User: The target is the chaperone protein TorD from Ferrimonas balearica: MDEQEIREEVALAERRATLYWWFASMLCRELDSDQLNTLCSESGRVLLDALAEEPSLAPGCQKLRRALAGVQVLATPQLELAADYATAFLGDHLGSAPPYASVYVEPGGMMFQHPHQQMVQWLQQWQLAVSFDGNEPADHFAIMLDLMGNLVLKGVDSPEAQSAQSALLAEMLPPMRRWVTQCQRQPGFYAALAELLLAFVSLDQTLIEGEFSLAQ

The starting antibody Fv, numbered sequentially along each chain, is: VH: QVQLVQSGAEVKKPGSSVKVSCKASGYTFTDYDIHWVRQAPGQGLEWMGIISPYSGRTYYNQRFKGRVTITADESTSTAYMELSSLRSEDTAVYYCARDRGYGPHFDYWGQGTLVTVSS VL: DIVMTQTPLSLSVTPGQPASISCRSSQSLLYRDGKTYLHWYLQKPGQSPQLLIYKVSNRFSGVPDRFSGSGSGTDFTLKISRVEAEDVGVYYCMQATHYPFTFGQGTKLEIK

A model of the two together, with the target as the first chain:
């Protein structure tokens, strides 16, 4: 490859990794006040405008903006988002959408089974530490997204890391589709975020498959 | 409206096999797991196994020692349970039940299929 | 296999009076995720079972609020605050924390 092609490949990988890590940070726990302020600022608006230029991402971006606007008119916006997070992901009732792959692809939705064990193996293989507190199952979507961001950057120099991206997407997308559907039973900021995330990961899978086809 | 409609009653001889069908409607078939539960006459409920139609994964109650096979056909939205090497104690009503997800619990049940095993 | 023991096995109740059914497991039903997969079903005469309570205390949609569930670990209770004629049938607890899933032997509720 010539020098310009290498720079373009690195720049693309950096943008992809940045988005995977951004979604991971938005999902790993409830937004704090700094994250909410940044998202509601000019820089957050510019980010969402840029994402919305892609037609497949525009509906999710619009829903996320509406959810943010609805929260901002309330007395305590950050506390409302924290309540939304807890209701959407931490609840013990029907209609909760736990953000773990096991819930959606393992029989009975039992955690700590195959999807968790596969992630433990990948994290060990790539020598990555999880930044989450406590005893989280490794198949939390935020952890899978964080791993994907790392594999995207490593893939510039590693055919193994390129192949691992496809393998991780194959494990992540099927449960994520079901997770996003479940999130819509509780409309709000996190349901909109989940929809946008699925659109992004689905688009990225299509681009990876298209790039492979063109390289042949 | 969610429905699980099972195949009709069967009379079988010992040593043969039975395959009961469970046709799902009113929801996206691959979004929910299907369990099989049986009830011998005048007895309680016994769990037989589970299939996740989305992944194709199954778990079975080992009491049946590999005699039970559970399958799913997405194209027809139908789950199947096959029980082989039938014995008289396998005489029961066989139910399919939908797992709502988020931990296994059964929100909708089929009408039941009586399987009678007699010589 | 986890043994689920229900008491009483039979219950005769005057309409409007409370009823209580106990379910005990041979092992803790607390799963590694911090949840307890203990469920209650009602099988009305001639019908398939129907879900009443899931994960100890959550009422399924359409279940009257006179039904409540409680308990933890190995000991669980289903309560009916005022029994009605439509409540007759056999009540089953079920555990889904450990494979294979197992049911209690059932409690038959009748109206005096």

All structures and binding changes here are computed predictions, not experimental observations.

Tag the VL T97L plus H98Q mutant as better, worse or a tie.

Expert: Far worse, by prediction. In the parent's CDR-L3, VL Thr97 only grazes target Met110, and VL His98 has no stable partner. The mutant cannot be placed reliably on TorD, a loss these sparse contacts do not explain.

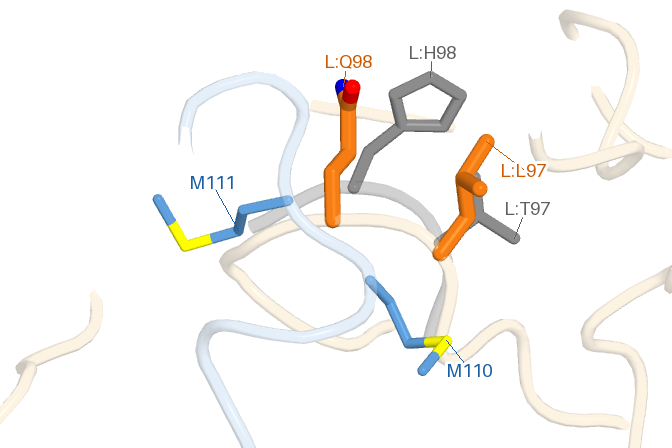
VL T97L and H98Q near target Met110 and Met111, with old side chains gray, new ones orange and target residues blue. These views use one predicted model apiece and draw its polar contacts as dashes; only those that persist from model to model count as bonds in the text.

User: Is VH S52A with VL N58H going to bind worse?

Expert: Yes, predicted binding is worse. VH Ala52 in CDR-H2 rests against target Pro107 as the serine does, but nearby VH Tyr54 and Ser55 lose their contacts with target Val105. VL residue 58 stays peripheral, near target Asp92. The serine hydroxyl may support CDR-H2, though neither change is tested alone.

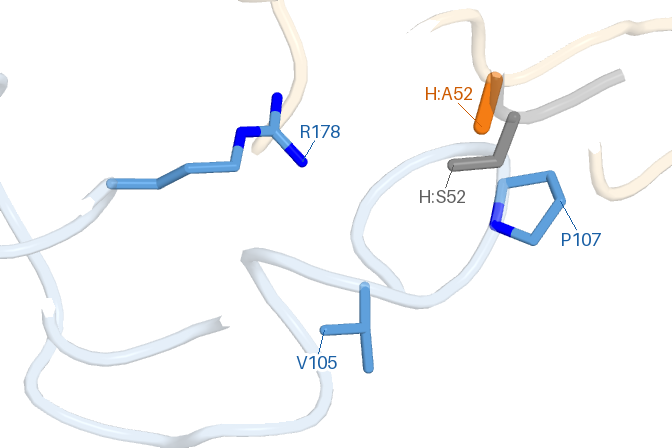
VH S52A with target Val105, Pro107 and Arg178.

User: Give me a call on VH I50V, P53A and G101Y: keep, cut or indifferent?

Expert: Cut; modelled binding worsens sharply, with no dependable pose. Of the three parent residues, only VH Ile50 has a steady contact, against target Pro107. Trimming it could matter, as could replacing a proline and a glycine that may shape their loops.

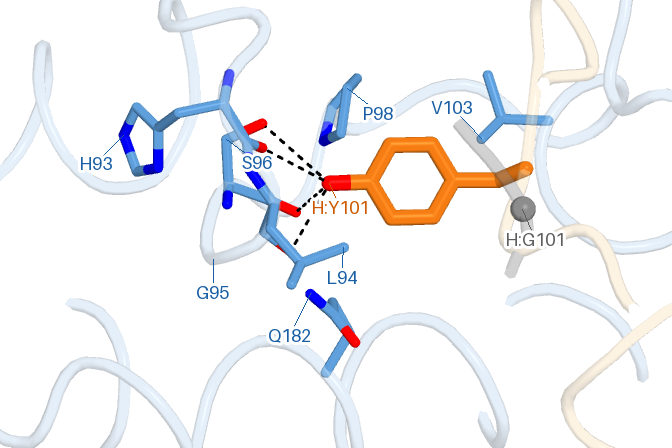
VH G101Y with target His93, Leu94, Pro98 and Gln182.

User: Better, worse or a tie for VL Y99W plus F101L?

Expert: Better in the predictions, so this becomes the parent. In CDR-L3, VL Tyr99 brushes target Pro107 and Met110, whereas tryptophan brushes only the proline. VL residue 101 has no lasting contact either way, and VH Tyr54 and Ser55 let go of target Val105. The contacts do not account for the gain.

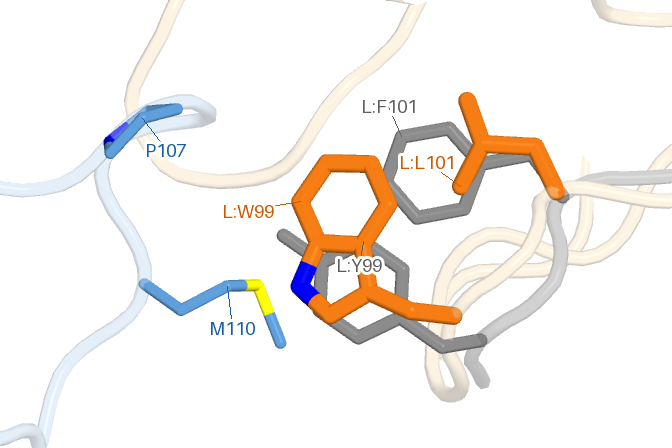
VL Y99W and F101L with target Pro107 and Met110.

User: Does VH Y102R with VL K35R bind worse?

Expert: No, it is predicted to bind about equally, and the parent stays. In CDR-H3, VH Tyr102 lies against target Pro98 and Val103. Arginine keeps the proline contact, hydrogen-bonds to target Ser96 and the Gly91 backbone, and forms a salt bridge with target Asp92. VL residue 35 pairs with that aspartate as either lysine or arginine. Lost packing, including VH Arg57 against target Pro107, may offset the new bonds.

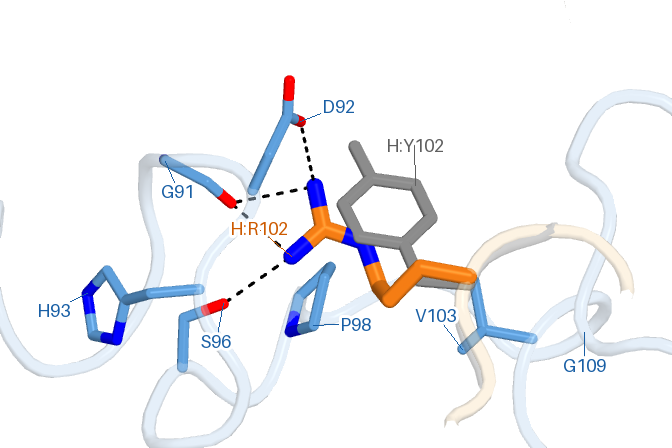
VH Y102R with target Gly91, Asp92, Ser96 and Pro98.

User: Keep, cut or indifferent on VH T30D and R100W with VL L101F?

Expert: Cut; expected binding is much weaker, and no convincing complex emerges. In the parent, VH Arg100 leans on target Leu94, VH Thr30 skims target Arg178, and VL Leu101 has no regular partner. A rigid tryptophan might fit poorly in this background, but the cause is not isolated.

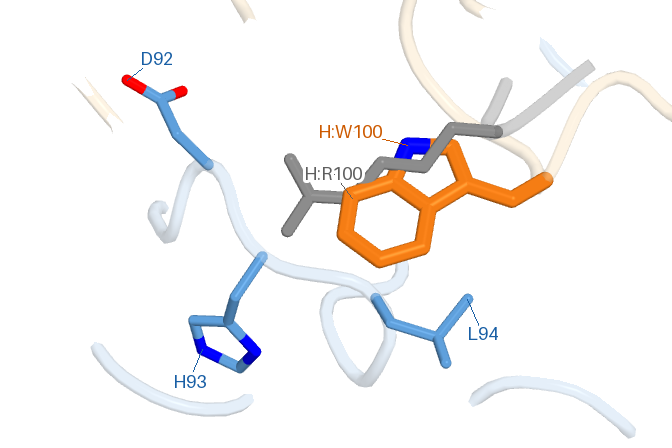
VH R100W with target Asp92, His93 and Leu94.

User: How would you tag VH R57V: better, worse or tie?

Expert: Far worse, as computed. VH Arg57 in CDR-H2 forms a salt bridge with target Glu106, hydrogen-bonds to the Val105 backbone and lies along Pro107. Short, uncharged valine can supply neither polar interaction, which probably explains why this single change leaves no reliable pose.

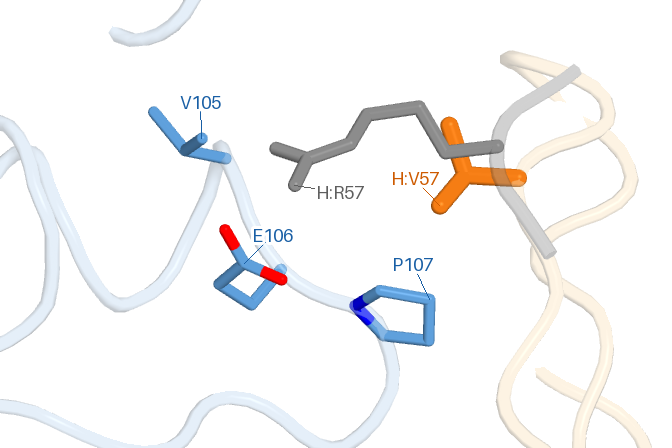
VH R57V with target Val105, Glu106 and Pro107.

User: Will VH T58K and R100Y with VL K35R bind worse?

Expert: No, slightly better by prediction, and this is the new parent. VH Tyr100 retains the arginine's contact with target Leu94, adds a hydrogen bond to its backbone, and both touches and hydrogen-bonds to target Arg185. VL Arg35 adds packing to its salt bridge with target Asp92, while VH Lys58 just reaches target Pro107. VL Tyr54 and Phe60 also close on target Leu94. Covering that leucine may help, though the changes share the credit.

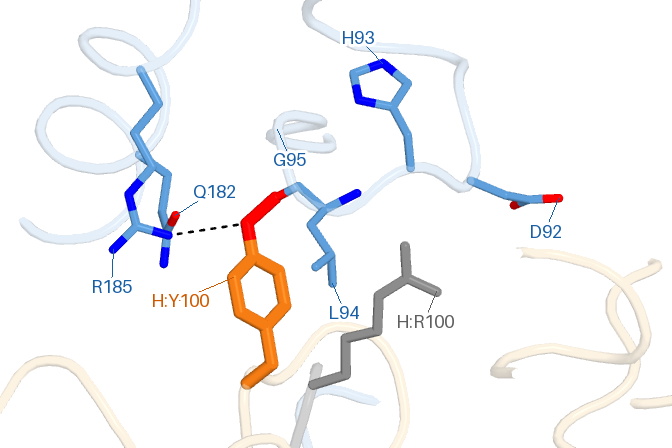
VH R100Y with target Leu94, Gln182 and Arg185.

User: What is your call on VH D31H and R57Y with VL R35Y and F60I?

Expert: Cut; predicted binding falls steeply, and the mutant's placement is uncertain. The tyrosines remove the charges that pair VH Arg57 with target Glu106 and VL Arg35 with target Asp92, a plausible cause. The backbone hydrogen bond from VH Asp31 to target Arg178 and the packing of VL Phe60 against target Leu94 could also suffer.

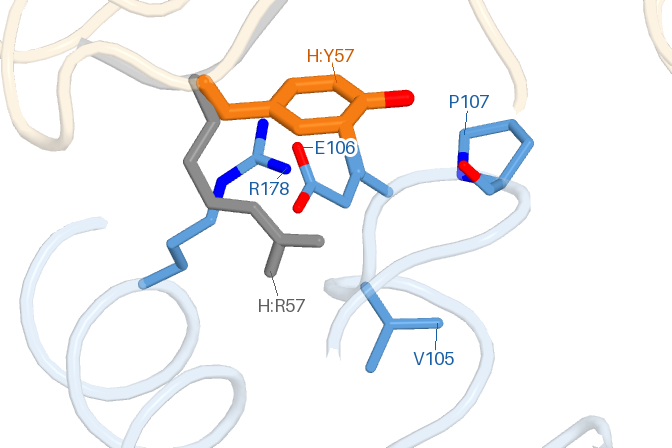
VH R57Y with target Val105, Glu106, Pro107 and Arg178.

User: Pick better, worse or tie for VH D31E, I50T and P104Y with VL Y31V and D33F.

Expert: Far worse in the model, with no trustworthy pose. In the parent, VH Ile50 meets target Pro107, VH Pro104 covers target Gly108 and Met110, and VH Asp31 bonds to target Arg178. VL Tyr31 touches target Met110 and hydrogen-bonds to Gln113 and the Met111 backbone, while VL Asp33 also meets target Met111. Altering so many fitted side chains probably disrupts recognition of this target loop.

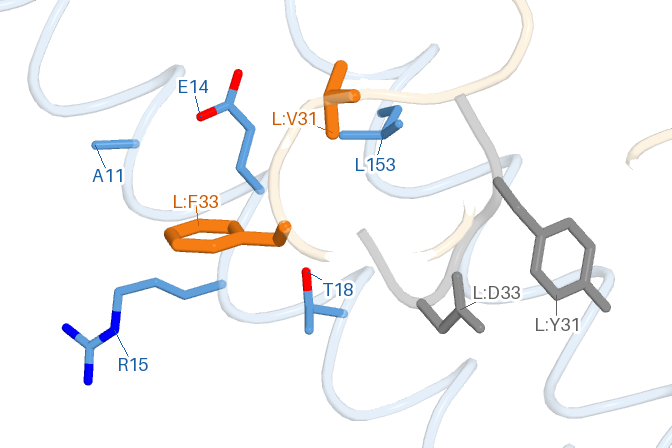
VL Y31V and D33F with target Ala11, Glu14, Arg15, Thr18 and Leu153.

User: Is VH S52T and Y102R with VL R35K, W99Y and L101F going to bind worse?

Expert: No, it is predicted to bind better and becomes the parent, returning VL to its starting sequence. VH Arg102 keeps the tyrosine's contact with target Val103 and hydrogen-bonds to target Ser96, Gln182 and the His93 and Ser96 backbones. VH Thr52 sits loosely along target Val105 to Gly108, and VH Tyr54 and Ser55 regain target Val105. VL Lys35 still pairs with target Asp92, although VL Tyr54 and Phe60 leave target Leu94. Arginine's reach and hydrogen-bond donors may suit this polar patch, but the earlier tie involving VH Y102R suggests that context matters.

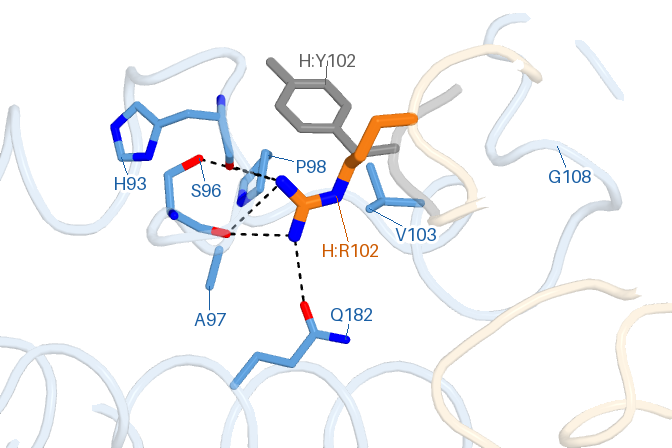
VH Y102R with target His93, Ser96, Val103 and Gln182.

User: Keep, cut or indifferent for VH T30D and T52S with VL H98K?

Expert: Indifferent; computed binding is flat, so the parent stands. VH Asp30 turns a glancing contact with target Arg178 into a hydrogen bond through its own backbone, and VH Ser52 settles against target Pro107. VL residue 98 remains unengaged. These small adjustments bring no evident net gain.

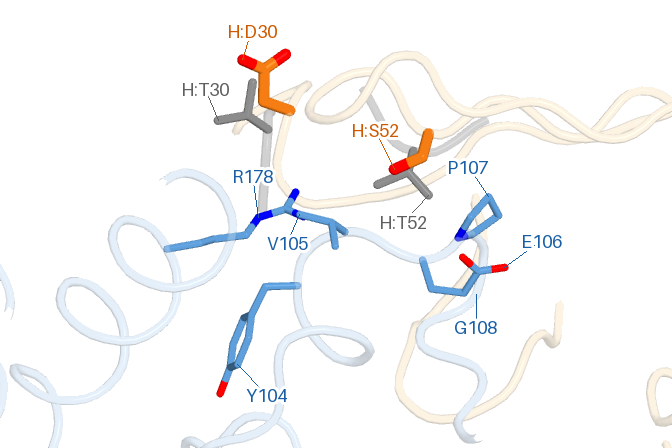
VH T52S and T30D with target Val105, Pro107 and Arg178.

User: Tag VH T30D, T52S and Y100W: better, worse or tie?

Expert: A predicted tie, leaving the parent in place. VH Trp100 gives up the tyrosine's hydrogen bond to the target Leu94 backbone but lies against both His93 and Leu94, perhaps an even trade. VH Ser52 meets target Pro107, and VH Asp30 only grazes target Arg178. Tryptophan is tolerated here, so its bulk alone does not explain the earlier loss.

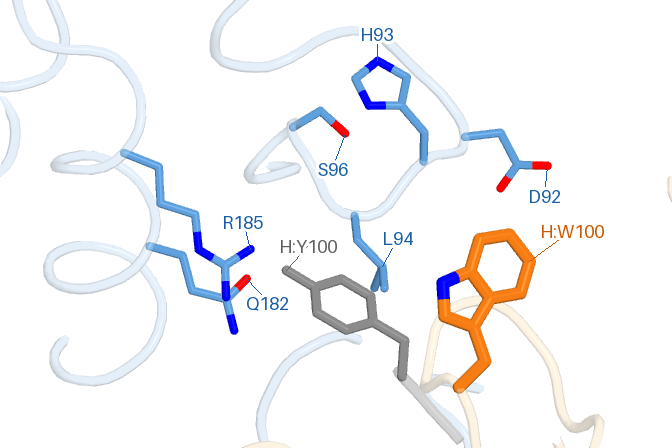
VH Y100W with target His93, Leu94 and Arg185.

User: Does the VH T30D, T52S and Y100L mutant bind worse?

Expert: No, modelled binding is slightly better, and it becomes the parent. VH Leu100 also loses the tyrosine's hydrogen bond while staying against target Leu94, and VL Tyr31 gains contact with target Phe112. VH Asp30 and Ser52 behave as in the previous mutant, which differs only at VH position 100. Leucine thus appears to have a small edge over tryptophan, possibly because a compact hydrophobic group fits more easily.

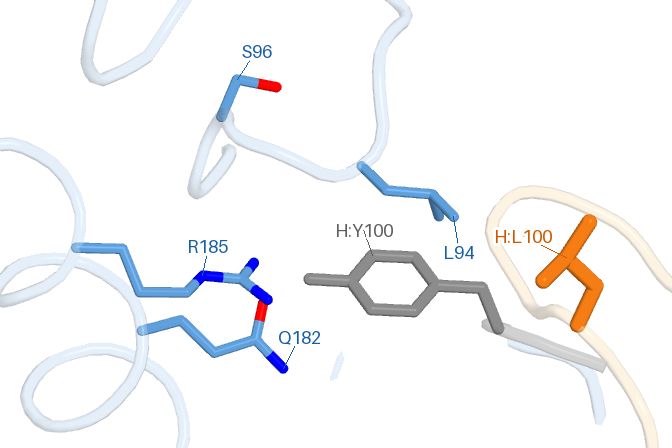
VH Y100L with target Leu94, Ser96, Gln182 and Arg185.

User: Give me a call on VH D33N: keep, cut or indifferent?

Expert: Cut; predicted binding is far worse. VH Asp33 in CDR-H1 hydrogen-bonds to the target Gly108 backbone. Asparagine instead bonds to the target Pro107 backbone and touches Leu94 as the antibody shifts. New bonds form to target Arg185, but VH Asp31, Ser52 and Tyr54 lose their former interactions with target Arg178, Pro107 and Val105, respectively. The carboxylate seems to hold the interface in register as a similarly sized amide cannot.

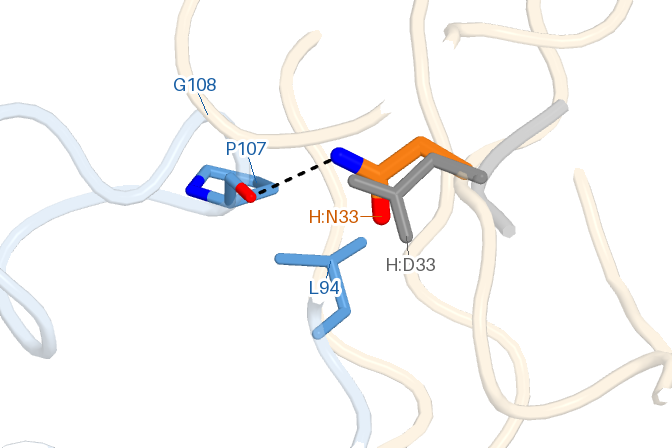
VH D33N with target Leu94, Pro107 and Gly108.

User: Which design is best overall, and what does this target want?

Expert: The best carries VH T30D, T58K, R100L and Y102R with the original VL: VH: QVQLVQSGAEVKKPGSSVKVSCKASGYTFDDYDIHWVRQAPGQGLEWMGIISPYSGRKYYNQRFKGRVTITADESTSTAYMELSSLRSEDTAVYYCARDLGRGPHFDYWGQGTLVTVSS VL: DIVMTQTPLSLSVTPGQPASISCRSSQSLLYRDGKTYLHWYLQKPGQSPQLLIYKVSNRFSGVPDRFSGSGSGTDFTLKISRVEAEDVGVYYCMQATHYPFTFGQGTKLEIK

It is predicted to bind far better than the start, with moderate confidence in the modelled interface.

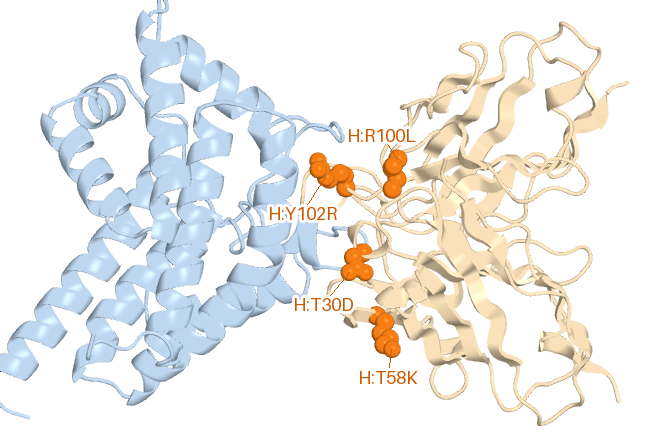
The final complex, with TorD pale blue, the antibody pale orange and side chains that differ from the start as orange spheres.

The predictions favor a close fit around the target loop from Glu106 to Gln113. Single changes give the clearest support to aspartate at VH 33, facing the target Gly108 backbone, and arginine at VH 57, facing target Glu106. Around them, VH Ile50, Ser52 and Tyr59 cradle target Pro107, while the rings of VH Pro104, VL Tyr31 and VL Tyr37 cover target Met110.

Along target Asp92 to Pro98, the favored combination is a compact hydrophobic residue at VH 100 against target Leu94, a long hydrogen-bond donor at VH 102, and positive charges at VL 35 and 55 beside target Asp92. These preferences are less certain, resting mostly on contacts and grouped changes. The predictions argue against neutralizing VH Asp33, removing the charge and reach of VH Arg57, or replacing many loop-facing side chains at once.